Designing a minibinder for an acidic helical surface

How can a binder cover a greasy patch when the patch is surrounded by charge? That was the problem posed by a site on an NAD(P)-binding domain-containing protein from Paucilactobacillus. Its helices expose leucine, methionine and tyrosine side chains among mostly acidic neighbors, and covering the nonpolar groups risks stripping water from the charged ones.

The target sequence: MNHVLVVNQMNNDLAAMTVDKFEDYDLDNVFSKLKNDDILLWLSNSSNVESQVFKLIDVIDDQNLKLKKMVMLVIAGVNGEIMIDQQEKLWGPDFENLILDSQYAIKMIDELEMPYIIVRIPIVVNEETAVEISNEGSQFKGNQIGLHQLADVVVEACLTDHYLNQSIGVSEG

The starting design, a 77-residue minibinder: SARRKMRLAYPHGEYAARKLFVATGKPELVIAFLKGFKEGMKKEFEEKVSKEDFDETMKEIDDLIEEFEEELRRQQQ

The binder met the target through its first helix, from R3 to V22. Each variant below made two edits to the current lead, meaning the best binder so far, which at first was the starting design. All the structures, and every gain, loss or unchanged result, were estimated by computation rather than measured.

Variant 1. L8Q and E14Q replaced a leucine that rested against target M108 and E111 and a glutamate that formed a salt bridge with target K107. Predicted binding was weaker. Q8 retained only the M108 contact, and Q14 made a hydrogen bond to K107. A polar amide may have suited the greasy methionine poorly, though the lost charge pair could also have contributed.

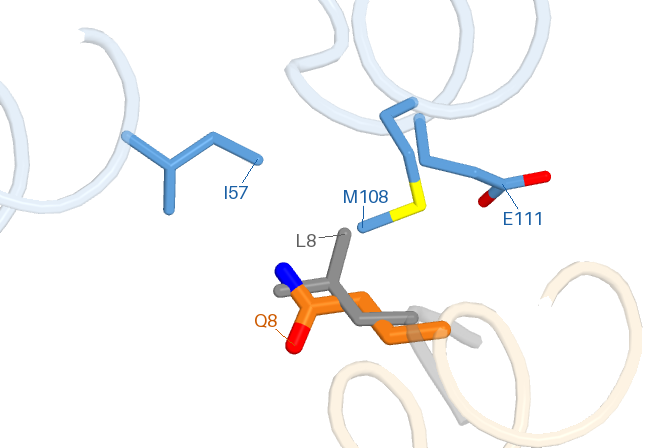
L8Q beside target I57, M108 and E111, with the old side chain in gray, the new one in orange and target residues in blue. In every panel, a dashed line is a polar contact in that particular model; the discussion ignores those that don't recur across predictions.

Variant 2. R18L and V22L put leucines where the binder touched target L100 and E96, respectively. Predicted binding was essentially unchanged, and neither edit was kept. L18 still lay against L100, while L22 spread across target E96, N97 and L100. Leucine could apparently stand in for the arginine's hydrocarbon stem, but the wider contact brought no evident benefit.

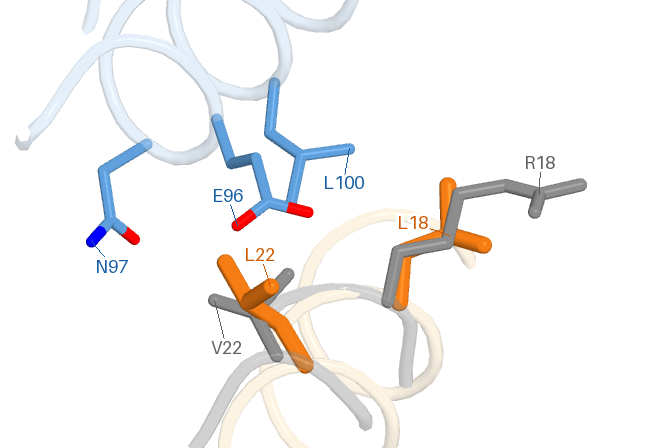
V22L and R18L with target E96, N97 and L100.

Variant 3. P11E changed a proline nestled against target Y104, K107 and M108. Y15L changed a tyrosine that contacted target E50, L100, D101 and Y104 and hydrogen-bonded to D101. There was no clear predicted gain or loss, so the current lead stayed. E11 sat near the like charge of target E111, and L15 lost D101. New salt bridges, from binder R3 to target E111 and binder K19 to target E50, may have compensated.

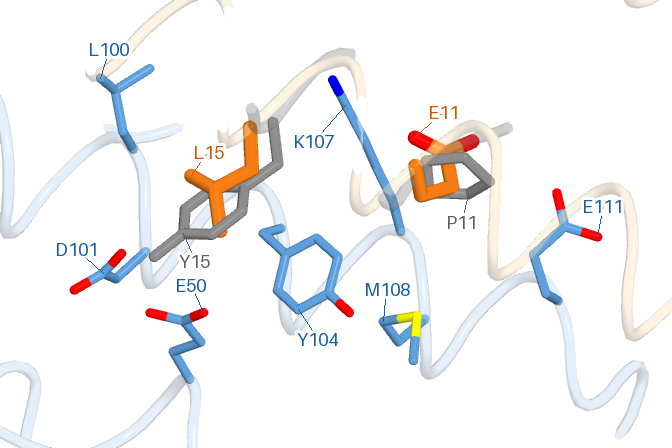
Y15L and P11E among target residues including D101, Y104, K107 and E111.

Variant 4. R4K and V22P altered an arginine paired with target D61 and the valine beside target E96. The result was a large predicted loss. K4 preserved the salt bridge, but P22 had no lasting contact, and binder Y15 came away from target L100. Proline lacks a backbone amide hydrogen and may have disturbed the helix here, although neither edit was tested alone.

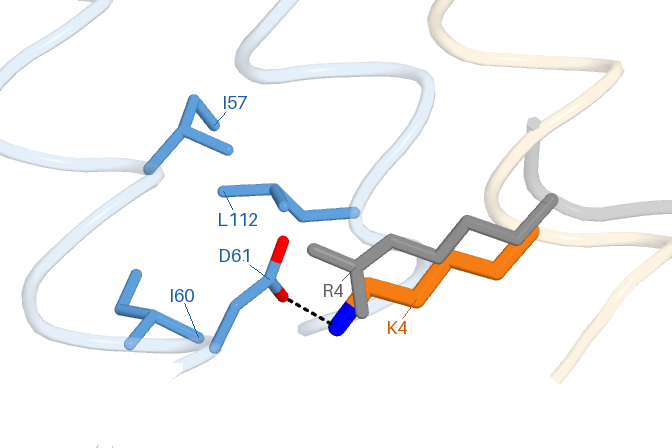
R4K near target I57, I60, D61 and L112.

Variant 5. R4E reversed the charge facing target D61, and L8I reshaped the leucine on target M108 and E111. Predicted binding stayed about level, and the edits were set aside. E4 found no steady partner, I8 only grazed M108, and binder R3 lost its salt bridge to target E113. The contacts do not explain why this cost so little.

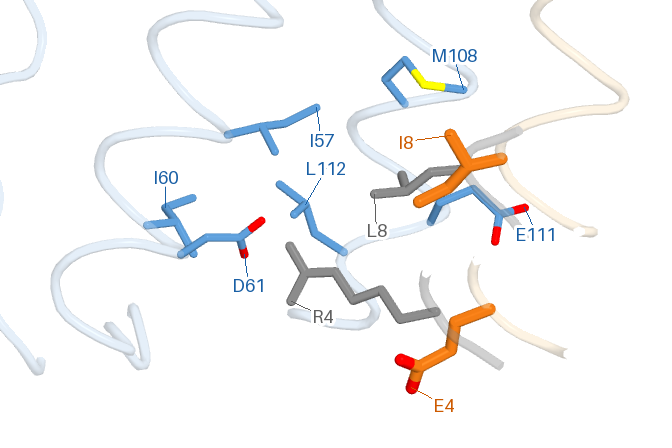
L8I and R4E with target residues including D61, M108 and E111.

Variant 6. L8M replaced that same leucine on target M108 and E111, while Y15H replaced the tyrosine lying among target E50, L100, D101 and Y104. Predicted binding was stronger, and this became the current lead. M8 kept both contacts and also reached target I57 and L112. H15 gave up E50 but retained the others, including the D101 hydrogen bond. Flexible methionine plausibly filled the nonpolar patch better while histidine still supplied a polar ring, but their contributions could not be separated.

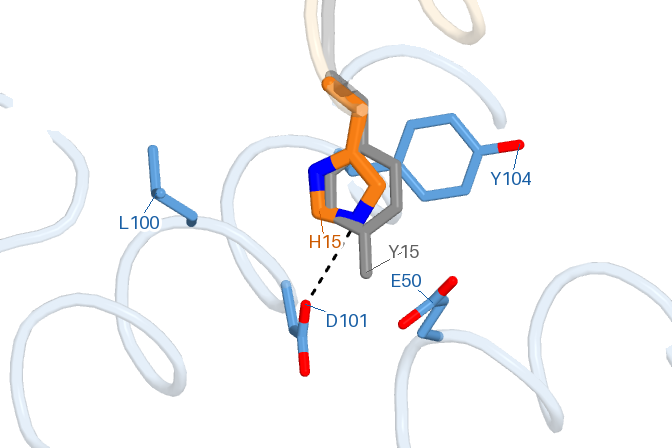
Y15H with target E50, L100, D101 and Y104.

Variant 7. With M8 and H15 now in place, A16K and D63E changed binder residues in the first and third helices, neither in steady contact with the target. The predicted effect was neutral, so the pair was not adopted. The new side chains did not engage the target either, which probably accounts for the result.

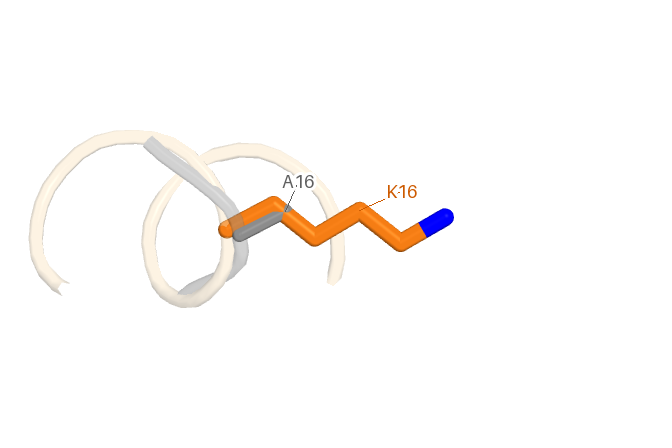
A16K, with no target residue near enough to be drawn.

Variant 8. R7F and E14L exchanged two charged residues, salt-bridged to target E111 and K107 respectively, for hydrophobic ones. Predicted binding hardly moved, leaving the current lead in place. F7 merely brushed E111, and L14 had no regular partner. Hydrogen bonds appeared from binder Y10 to target K107 and from binder H15 to target E50, perhaps offsetting the missing charge pairs.

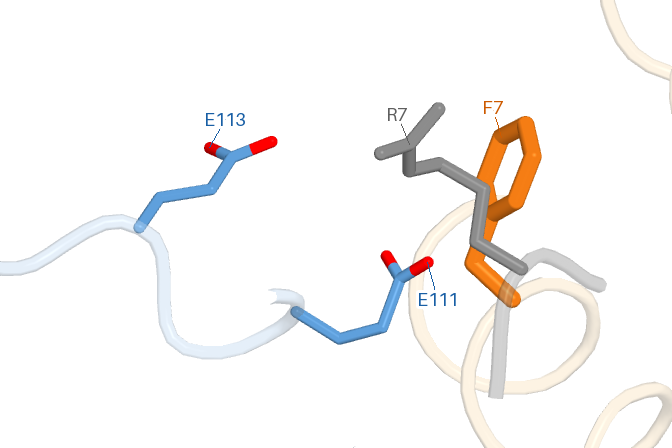
R7F beside target E111 and E113.

Variant 9. H12V replaced a histidine hydrogen-bonded to target Y104, and E14T replaced the glutamate paired with target K107. Neither a predicted gain nor a loss emerged, and the current lead was retained. V12 leaned on Y104, T14 lost contact, and binder H15 again hydrogen-bonded to target E50. The two original polar interactions appeared to be replaceable.

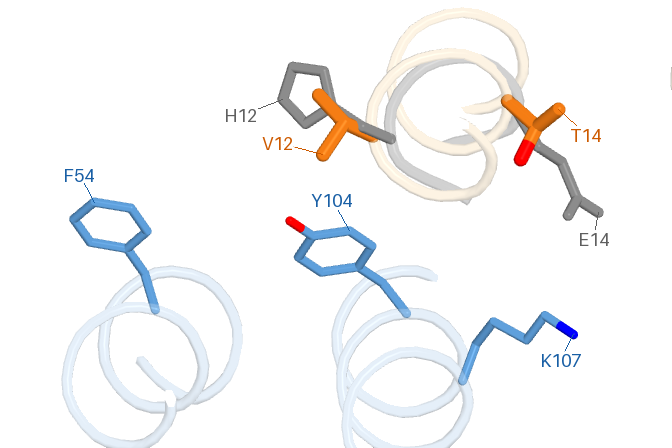
H12V and E14T with target F54, Y104 and K107.

Variant 10. H12K and V22S changed the histidine bonded to target Y104 and the valine touching target E96. Predicted binding was much the same, and neither edit carried forward. K12 lay against Y104, while S22 hydrogen-bonded to E96. One position had traded a hydrogen bond for packing and the other had done the reverse, possibly an even exchange.

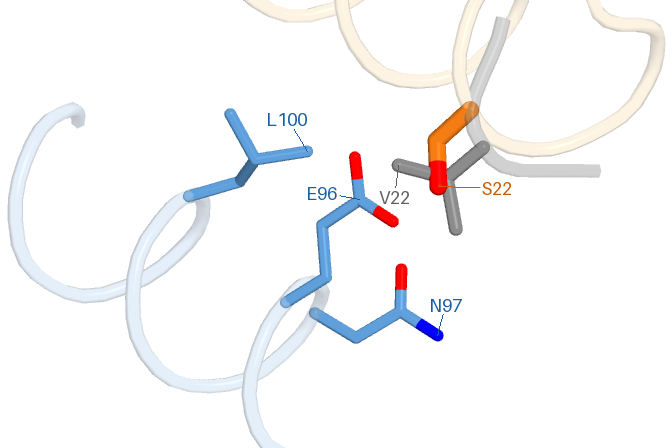
V22S near target E96, N97 and L100.

Variant 11. E14D shortened the acid paired with target K107, and R18M replaced the arginine resting on target L100. This brought a predicted loss. D14 still formed the salt bridge and M18 still touched L100, so the contacts offer no explanation. Keeping the same partners did not guarantee the same predicted binding.

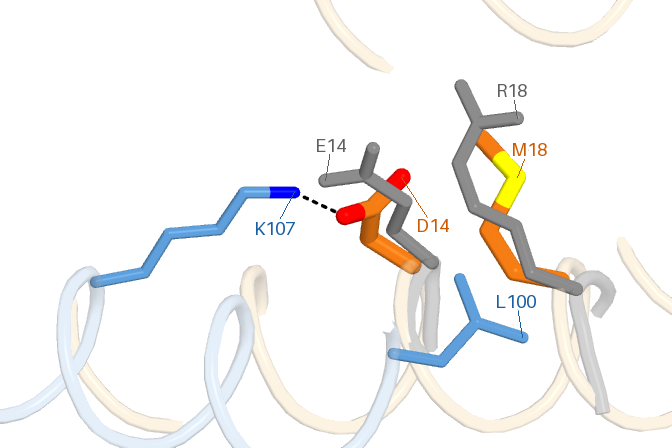
R18M and E14D with target L100 and K107.

Variant 12. R7F and V22F placed aromatic rings where arginine had paired with target E111 and valine had touched target E96. Predicted binding weakened. F7 made only glancing contact with E111, while F22 lay against target E96 and N97. Since R7F had been tolerated alongside E14L, a bulky ring against these polar residues is a plausible cause, though the compensating hydrogen bonds of variant 8 were also absent.

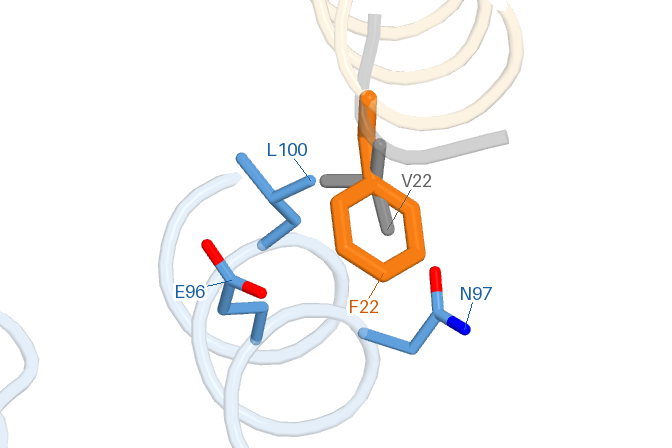
V22F beside target E96, N97 and L100.

Variant 13. H15N replaced the ring contacting target L100, D101 and Y104. K19G removed a side chain that hydrogen-bonded to target N97, lay across L100 and formed a salt bridge with D101. Predicted binding was far weaker. N15 kept Y104 and the D101 hydrogen bond but lost L100, and G19 scarcely reached N97 and L100. Together the edits probably left too little around L100 and D101, and glycine may also have loosened the helix.

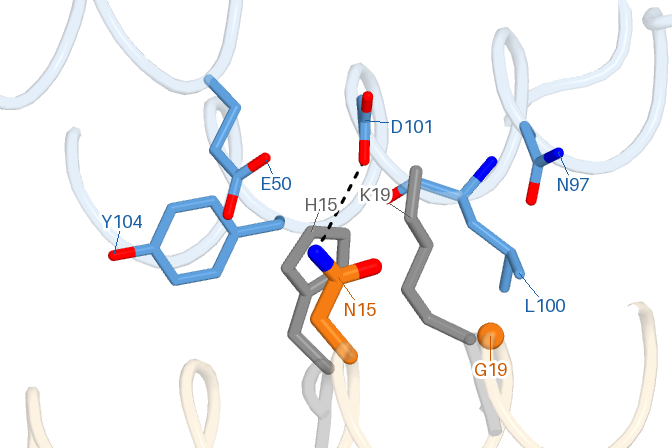
H15N and K19G with target E50, N97, L100, D101 and Y104.

Variant 14. R7Q and E14V neutralized the residues salt-bridged to target E111 and K107. A predicted loss followed. Q7 only skimmed target E111 and E113, V14 had no steady contact, and binder P11 slipped off target Y104, although binder H15 gained the bond to target E50. Variant 8 had given up the same bridges without penalty, so the difference may lie in the lost packing or in valine's poor fit to helices.

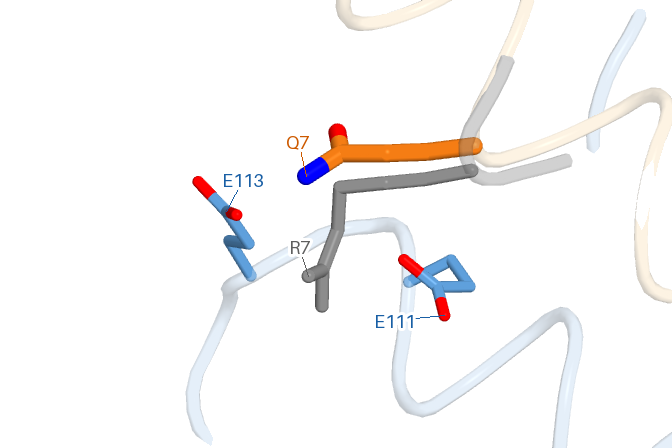
R7Q near target E111 and E113.

Variant 15. K19R changed the lysine engaging target N97, L100 and D101, and V22M lengthened the residue on target E96. The pair gave weaker predicted binding. R19 formed salt bridges with target E50 and D101 but left N97 and L100, while M22 touched E96 and N97. Variant 3 had tolerated a similar shift at position 19, and variant 2 a larger residue at 22, so the contacts leave the cause unclear.

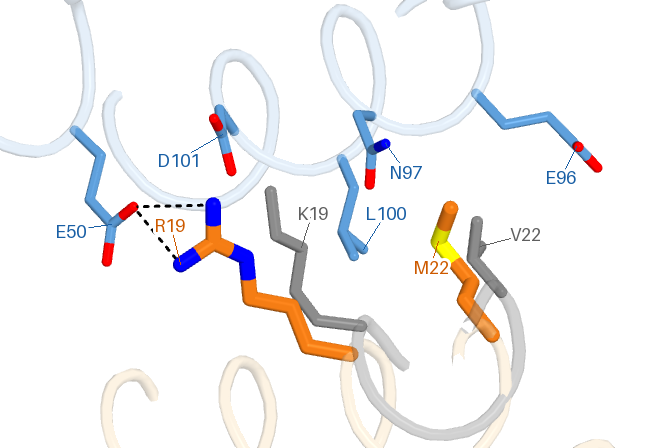
K19R and V22M with target E50, E96, N97, L100 and D101.

Variant 16. M8G removed the methionine spanning target I57, M108, E111 and L112, and H15I replaced the histidine on target L100, D101 and Y104. The predicted loss was large. G8 had only a faint contact with M108, and I15 retained L100 and Y104 but lost D101. Leucine at position 15 had also lacked that hydrogen bond in a neutral variant, so the emptied nonpolar patch may have mattered, though the edits were not separated.

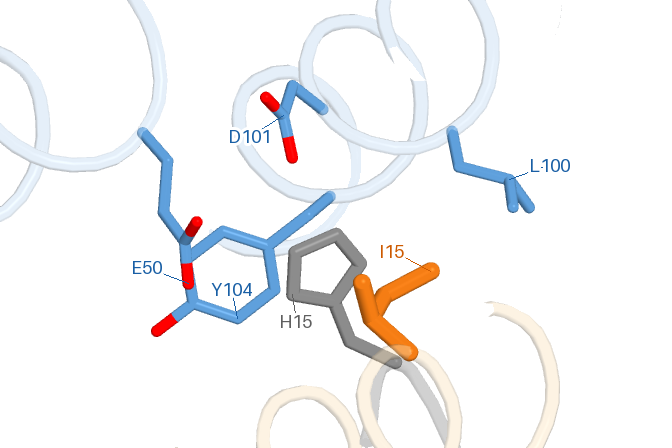
H15I among target E50, L100, D101 and Y104.

Variant 17. P11V replaced the proline against target Y104, K107 and M108, and D63E changed a third-helix binder residue with no steady target contact. This produced a predicted gain, and both edits entered the current lead. V11 kept the proline's partners, E63 remained unengaged, and binder H15 hydrogen-bonded to target E50, as it had in some neutral and weaker variants. D63E had shown no benefit alongside A16K. One tentative reading is that valine preserved the nonpolar fit while allowing a more regular helical backbone.

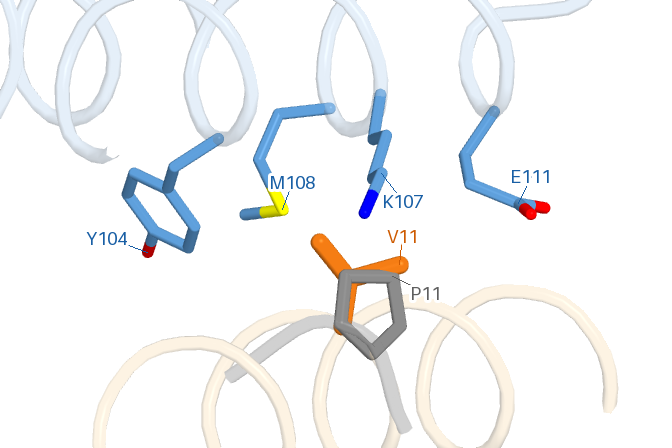
P11V with target Y104, K107, M108 and E111.

Variant 18. R4N and V22Q put amides in place of the arginine paired with target D61 and the valine on target E96. Predicted binding was weaker than for the new current lead. N4 hydrogen-bonded to the backbone of target E111, and Q22 shifted onto target L100. These may have been poorer substitutes, but the missing D61 bridge alone is an unconvincing explanation, since variant 5 had tolerated its loss.

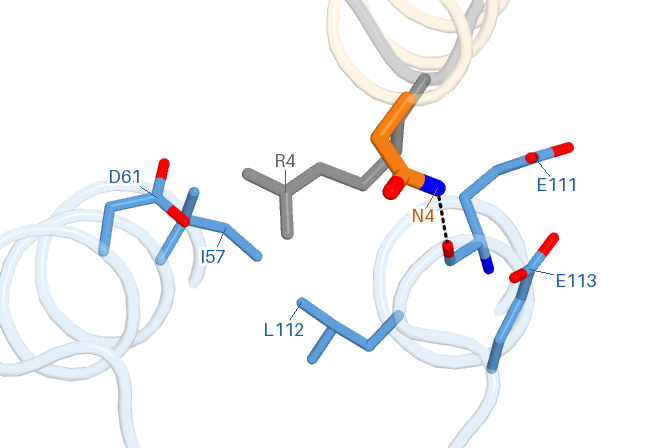
R4N near target I57, D61, E111, L112 and E113.

The best design overall was variant 17, carrying L8M, P11V, Y15H and D63E. Its predicted binding was far stronger than that of the starting design, and its interface was modelled with confidence.

The final sequence: SARRKMRMAYVHGEHAARKLFVATGKPELVIAFLKGFKEGMKKEFEEKVSKEDFDETMKEIDELIEEFEEELRRQQQ

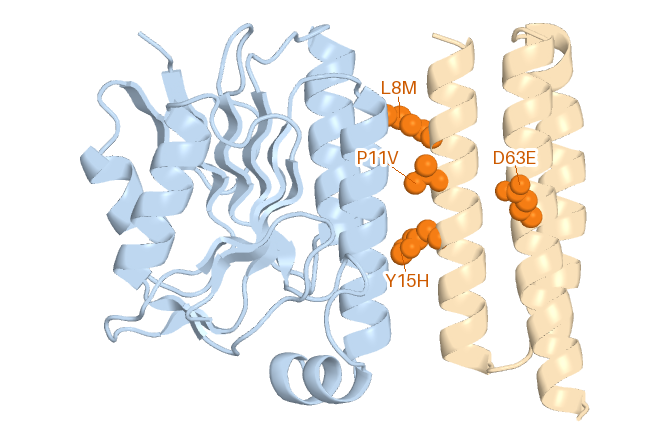
The final complex, with the target in pale blue, the binder in pale orange and side chains that differ from the start as orange spheres.

For this target, the predictions favored a helix whose interface was carried by binder positions 8, 11, 15 and 19. Position 8 did best with a long, flexible, nonpolar side chain reaching target I57, M108 and L112, and position 11 with a compact nonpolar one against target Y104, K107 and M108. At position 15, the favored residue was a polar ring that could cover target L100 and Y104 while hydrogen-bonding to E50 and D101. Lysine at 19 served a similar double purpose, laying its stem on L100 and offering its charge to D101. Because the edits came in pairs, these individual preferences remain inferences.

Around that center, binder R3, R4 and R7 matched target E113, D61 and E111, and binder E14 matched target K107. Each of these bridges was lost in at least one neutral variant, but replacing the charged residues at 4, 7 or 14 never brought a predicted gain. Binder position 12 accepted valine or lysine, and position 22 accepted leucine or serine, whereas variants with phenylalanine, methionine or glutamine at 22 fared worse. The predictions argued most strongly against the combinations that put proline at 22, or that cut position 8 or 19 down to glycine while removing the ring at 15.